# A nanobody against MJ1413, one trial at a time

An isoleucine sits among charged side chains on a helix of the UPF0145 protein MJ1413 from Methanocaldococcus jannaschii, at the site where a 119-residue nanobody is modelled. All structures and binding outcomes here are computed predictions, not measurements.

Target sequence: MGGMITTTTPYIEGKKIIKYLGFVHGVASVYVTVKYYEDVKDAYERALRESEDTALIRMVDNAKKLGANAIIGINSNYAMVGEKGDMIMVGIYGTAVVVEEDG

Starting binder: QVQLVESGGGMVQPGGSLRLSCAASGFPFDDYSMSWVRRAPGKGPEWVSFISSTGGSTVYADSVKGRFTISRDNAKNTLYLQMNSLKPEDTALYYCARGYRMGFEADHWGQGTQVTVSS

This is the structural model for those sequences.
């Protein structure tokens, strides 16, 4: 199986959707941890990046289990959670599909 | 400039073990998640494993779960893949990759290290 095509659009130029396999998502949450001598802004950006990467790979893994070769209509939601607001939660979702070359 | 250099590949018999290393330079390694990707003869790239920037989260492809372990040493800027119970289907060129981004598989790749599992 080659790479998974991921896009925020409802279609992929040059491809035709031949199966709709359903909703898929990936969720991740990461504590914001400030390193020694680090600007707090950098700690939040790193935590966000880590949450996004983790959520994305989890969504892709779930789509592969459904037999997808693409995920369309991808969107994401972000929340600051935890008692002190010190955790970033990211949810990424889309529609798992099978595509092939369009004619 | 970003550099990723894989090593530790070689020829082993089925059931054997190898440990791959990836030396990273030119970027703040501990700020990035990392992945291993492999390309078998005549096939496209297959994602193998992912590790978060701190090492706190790991994800594996079903084909390698329980046999492979991804790890990292942020003090040495090095990513590792411990491969146990190797099978002929694990034969591939293994690449170290930085990140896993929406719309991209990875933004930087190494040259790869060959793993060959044969009787």
């Amino acid at each position: 199986m080659g790479g998974m095509i991921t896009t925020t659009t409802p279609y992929i130029e040059g491809k035709k959707i031949i199966k709709y396999l359903g909703f898929v998502h990936g969720v991740a949450s990461v504590y914001v941890t400030v390193k020694y001598y680090e600007d707090v802004k950098d700690a939040y950006e790193r935590a966000l990046r880590e949450s996004e990467d983790t959520a994305l790979i989890r969504m892709v893994d779930n789509a592969k289990k459904l037999g997808a070769n693409a995920i369309i209509g991808i969107n994401s939601n972000y929340a600051m959670v935890g008692e002190k607001g010190d955790m970033i939660m990211v949810g990424i979702y889309g529609t798992a599909v099978v595509v092939e070359e369009d004619g | 400039q970003v550099q990723l250099v894989e090593s530790g590949g070689g020829m082993v018999q089925p059931g054997g073990s190898l440990r791959l290393s990836c030396a990273a330079s030119g970027f703040p390694f501990d700020d990035y998640s990392m992945s291993w990707v492999r390309r078998a003869p005549g096939k496209g790239p297959e994602w193998v494993s992912f590790i978060s920037s701190t090492g706190g989260s790991t994800v594996y492809a079903d084909s390698v779960k329980g046999r492979f372990t991804i790890s990292r040493d942020n003090a040495k800027n090095t990513l590792y893949l411990q491969m146990n119970s190797l099978k002929p289907e694990d034969t591939a060129l293994y690449y170290c990759a930085r990140g896993y981004r929406m719309g991209f598989e990875a933004d930087h790749w190494g040259q790869g290290t060959q793993v060959t599992v044969s009787s």

Numbering is sequential along each chain, with no antibody scheme. The parent sequence is the best design so far.

## Trial 1: Ser57Asn and Tyr100Met

Binder Ser57 (CDR2) has no stable target contact, while Tyr100 (CDR3) rests against target Leu56, Ile57 and Val60. Would this variant be predicted to bind less well than the parent sequence?

Result: No, about as well, and the parent stays. In a shifted pose, Asn57 meets target Thr54, while Met100 only grazes target Arg49 and Asp53. New framework contacts may offset the polar bonds lost by binder Asp31 and Ser33.

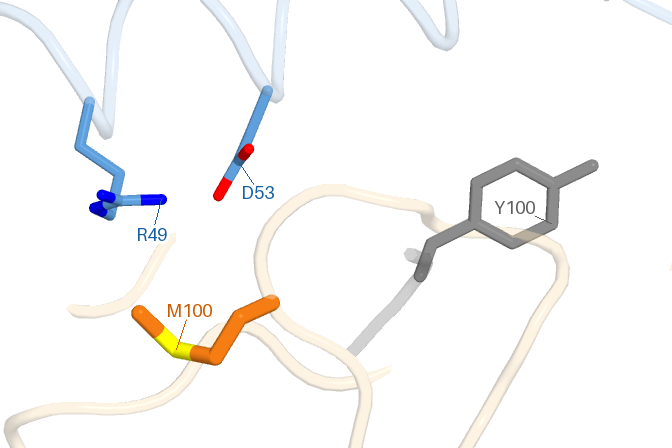
Tyr100Met beside target Arg49 and Asp53 (blue), with the old side chain gray, the new one orange, and the old binder overlaid on the new pose. Only one of the repeated predictions is pictured each time, with dashes for its possible hydrogen bonds; the text counts only contacts that most of the models share.

## Trial 2: Ser57Asn and Gly103Leu

Neither binder Ser57 nor Gly103 (CDR3) touches the target consistently. How is this variant predicted to fare against the parent sequence?

Result: It fares worse and is dropped. The pose is too uncertain to explain why, and neither substitution can be blamed alone.

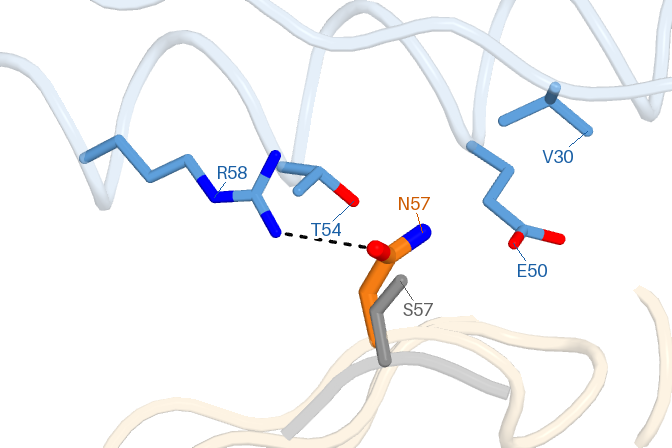
Ser57Asn with target Val30, Glu50, Thr54 and Arg58.

## Trial 3: Glu105His

Binder Glu105 (CDR3) has no regular partner on the target. In predicted binding, is Glu105His an improvement or a regression?

Result: Neither; it performs on par, so the parent stays. No reliable pose shows what the histidine does.

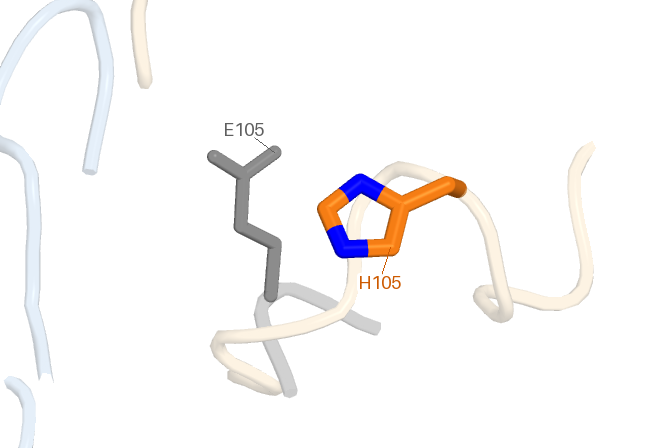
Glu105His, with the old binder overlaid on the new pose and no target residue near enough to draw.

## Trial 4: Ser57Asp and Met102Trp

Binder Ser57 and Met102 (CDR3) both lack stable target contacts. How do these substitutions affect the computed favourability of binding?

Result: It goes up slightly, and both enter the parent sequence. Asp57 forms a salt bridge with target Arg58, Trp102 lies against target Thr6 and Ile74, and binder Val59 reaches target Ile57. Charge pairing, added nonpolar contact or both could be responsible.

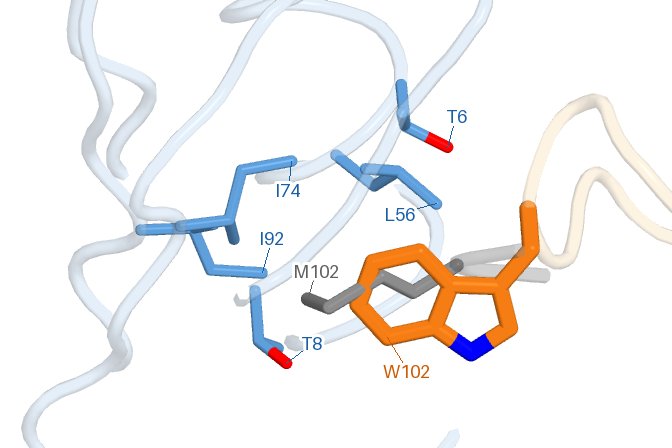
Met102Trp with target Thr6, Thr8, Leu56, Ile74 and Ile92.

## Trial 5: Thr54Ala

The binder's Thr54 (CDR2) makes no lasting target contact. Does the Thr54Ala variant bind less well than the parent sequence in the model?

Result: No, about as well, and it is not kept. Ala54 only brushes target Glu50. The pose shifts, adding contacts with target Lys35 and Met1 but losing others, including the bridge to target Arg58; these changes may roughly cancel.

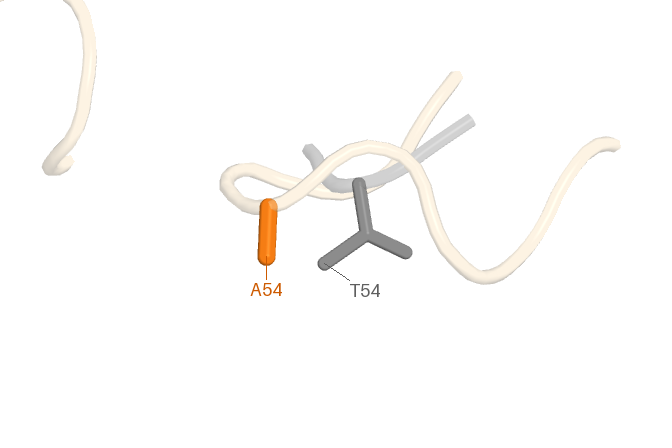
Thr54Ala, with no target residue near enough to draw.

## Trial 6: Phe50Trp

Binder Phe50 (CDR2) lies across target Asp53, Thr54 and Ile57. Would the Phe50Trp variant be expected to bind less well than the parent sequence?

Result: Yes, less well, so phenylalanine stays. The larger ring may fit poorly against the helix, though there is no dependable pose to confirm this.

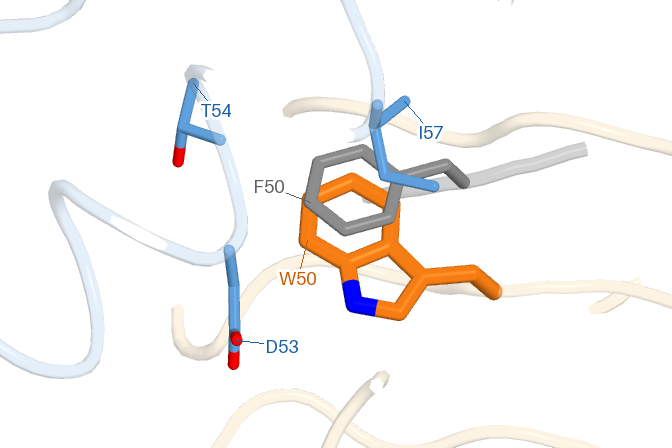
Phe50Trp with target Asp53, Thr54 and Ile57.

## Trial 7: Thr54Ser

Binder Thr54, still without a stable contact, loses its methyl group and keeps its hydroxyl. How is the variant predicted to fare against the parent sequence?

Result: It fares far better and becomes the parent. Ser54 makes two hydrogen bonds with target Glu50, one involving backbone. The pose shifts, bringing binder Asp57 against target Thr54 and parting binder Asp31 from target Arg46. Since alanine gives no gain, the likely advantage is a hydroxyl free of threonine's branching.

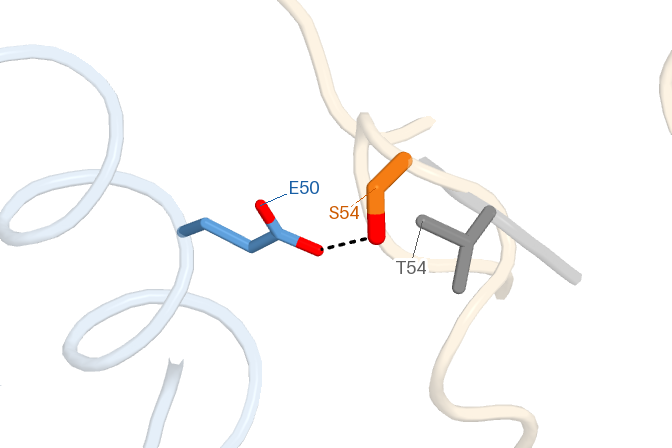
Thr54Ser with target Glu50.

## Trial 8: Ser53Asn

Binder Ser53 (CDR2) hydrogen-bonds to target Glu50. In predicted binding, is Ser53Asn an improvement or a regression?

Result: A regression, so serine stays. Asn53 touches target Glu50 without the hydrogen bond, and the pose moves. Binder Asp31 regains its bridge to target Arg46, but the bulkier amide probably suits this spot less than a small hydroxyl.

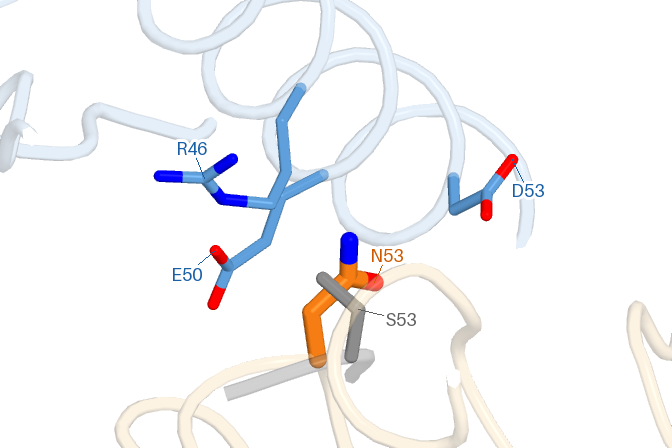
Ser53Asn with target Arg46, Glu50 and Asp53.

## Trial 9: Asp30Ser

Binder Asp30 (CDR1) forms a salt bridge with Lys35 in a target loop. How does Asp30Ser affect the computed favourability of binding?

Result: It goes down sharply, and the parent stays. No trustworthy pose emerges, but neutral serine cannot form a salt bridge, which suggests the charge pair matters.

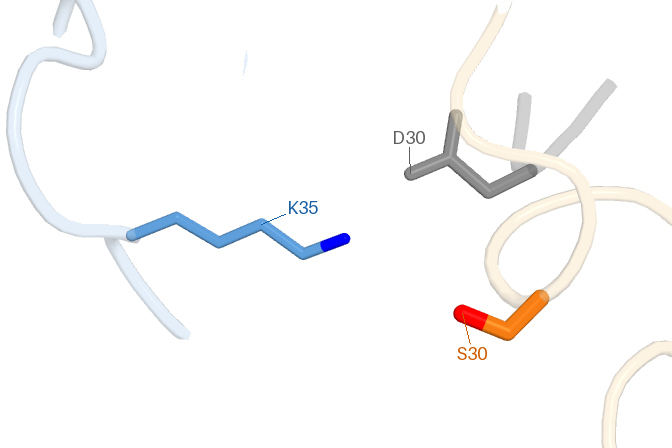
Asp30Ser with target Lys35.

## Trial 10: Ser33Asn

Binder Ser33 (CDR1) sits against target Asp53 and hydrogen-bonds to it. Does the Ser33Asn variant bind less well than the parent sequence in the model?

Result: Yes, far less well, and it is discarded. The pose is uncertain; a longer side chain may crowd a spot where serine's hydroxyl fits closely.

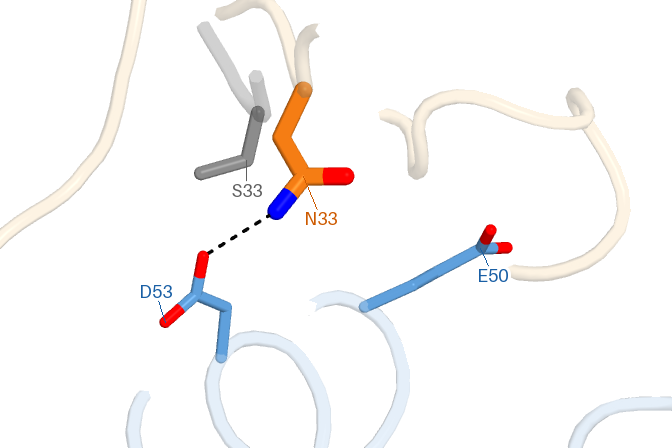
Ser33Asn with target Glu50 and Asp53.

## Trial 11: Ala106Tyr

Binder Ala106 (CDR3) has no consistent target contact. Would the Ala106Tyr variant be predicted to bind less well than the parent sequence?

Result: No, it is predicted to bind better and becomes the parent. Tyr106 rests against target Met1, so the ring probably supplies nonpolar contact beyond alanine's reach.

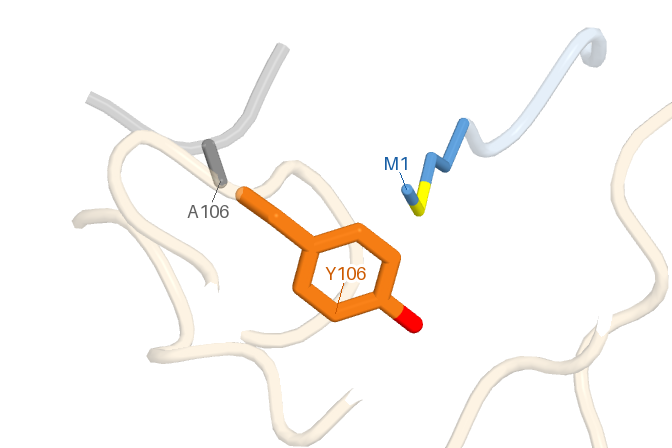
Ala106Tyr with target Met1.

## Trial 12: Ser53Arg

In the current parent sequence, binder Ser53 only grazes target Glu50. How is the Ser53Arg variant predicted to fare?

Result: It fares worse and is dropped. Arg53 bridges to target Asp53 but presses against the like-charged target Arg49. Binder Ser33 loses its hydrogen bond to target Asp53, and binder Asp31 its bridge to target Lys35. As with asparagine, size may be the problem, here compounded by repulsion.

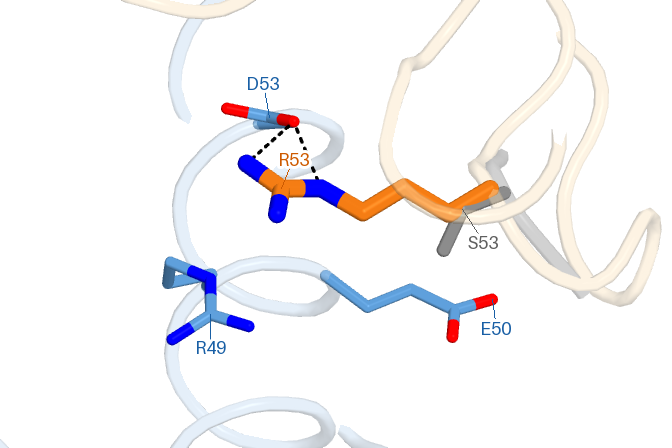
Ser53Arg with target Arg49, Glu50 and Asp53.

## Trial 13: Phe50Ala and Tyr106Phe

Binder Phe50 covers target Asp53, Thr54 and Ile57, while binder Tyr106 touches target Met1. In predicted binding, is this pair of substitutions an improvement or a regression?

Result: A large regression, and neither is kept. Ala50 scarcely reaches target Ile57, and Phe106 has no stable contact. The shifted pose also breaks binder Asp30's bridge to target Lys35 and binder Ser52's hydrogen bond to target Glu50. Lost aromatic packing is a plausible cause, but the two substitutions' effects cannot be separated.

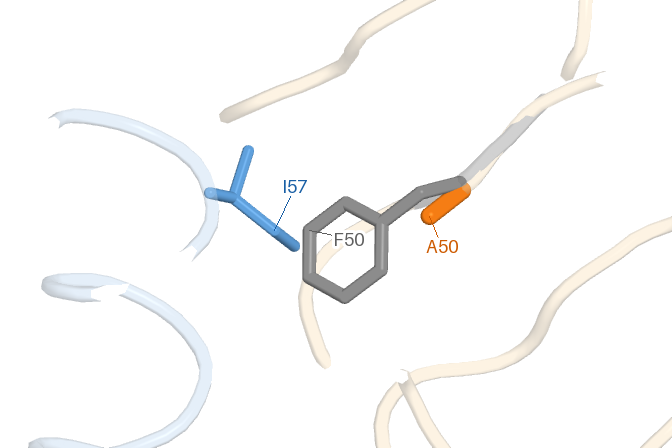
Phe50Ala with target Ile57, the old binder overlaid on the new pose.

## Trial 14: Val59Gln

Binder Val59 (CDR2) leans on target Ile57. How does Val59Gln affect the computed favourability of binding?

Result: It goes down steeply, so valine stays. Gln59 merely skims target Ile57, Arg58 and Asp61, and salt bridges from binder Asp31 to target Lys35 and binder Asp62 to target Lys65 disappear. A flexible polar amide is probably a poor replacement for valine against isoleucine.

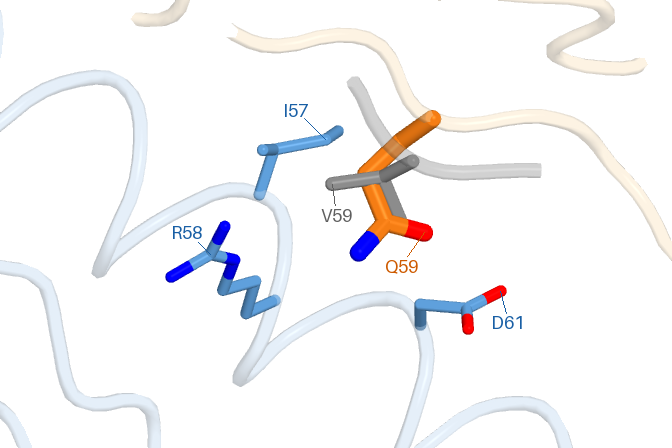
Val59Gln with target Ile57, Arg58 and Asp61.

## What the target wants from a binder

The best design comes from trial 11 and carries Thr54Ser, Ser57Asp, Met102Trp and Ala106Tyr. It is predicted to bind far better than the start, with moderate confidence in its modelled interface.

Final binder: QVQLVESGGGMVQPGGSLRLSCAASGFPFDDYSMSWVRRAPGKGPEWVSFISSSGGDTVYADSVKGRFTISRDNAKNTLYLQMNSLKPEDTALYYCARGYRWGFEYDHWGQGTQVTVSS

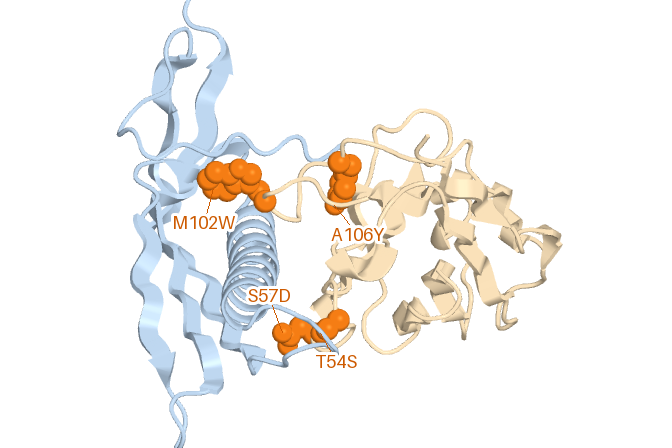
The final complex, with the target pale blue, the binder pale orange and the substituted side chains as orange spheres.

The predictions favour nonpolar cover for target Ile57, supplied by binder Trp47, Phe50 and Val59. Beside it, they favour small hydroxyl side chains: binder Ser33 facing target Asp53, and binder Ser52, Ser53 and Ser54 near target Glu50.

Binder acids meet the target's positive charges, with Asp30 and Asp31 at target Lys35, Asp57 at target Arg58, and Asp62 at target Lys65. Of these, only Asp30 is tested alone. Binder Tyr106 adds contact with target Met1, whereas Trp102's contribution is unresolved.

The predictions argue against larger side chains at binder positions 33 and 53, tryptophan at 50, glutamine at 59, removing the charge at 30, and combining Phe50Ala with Tyr106Phe.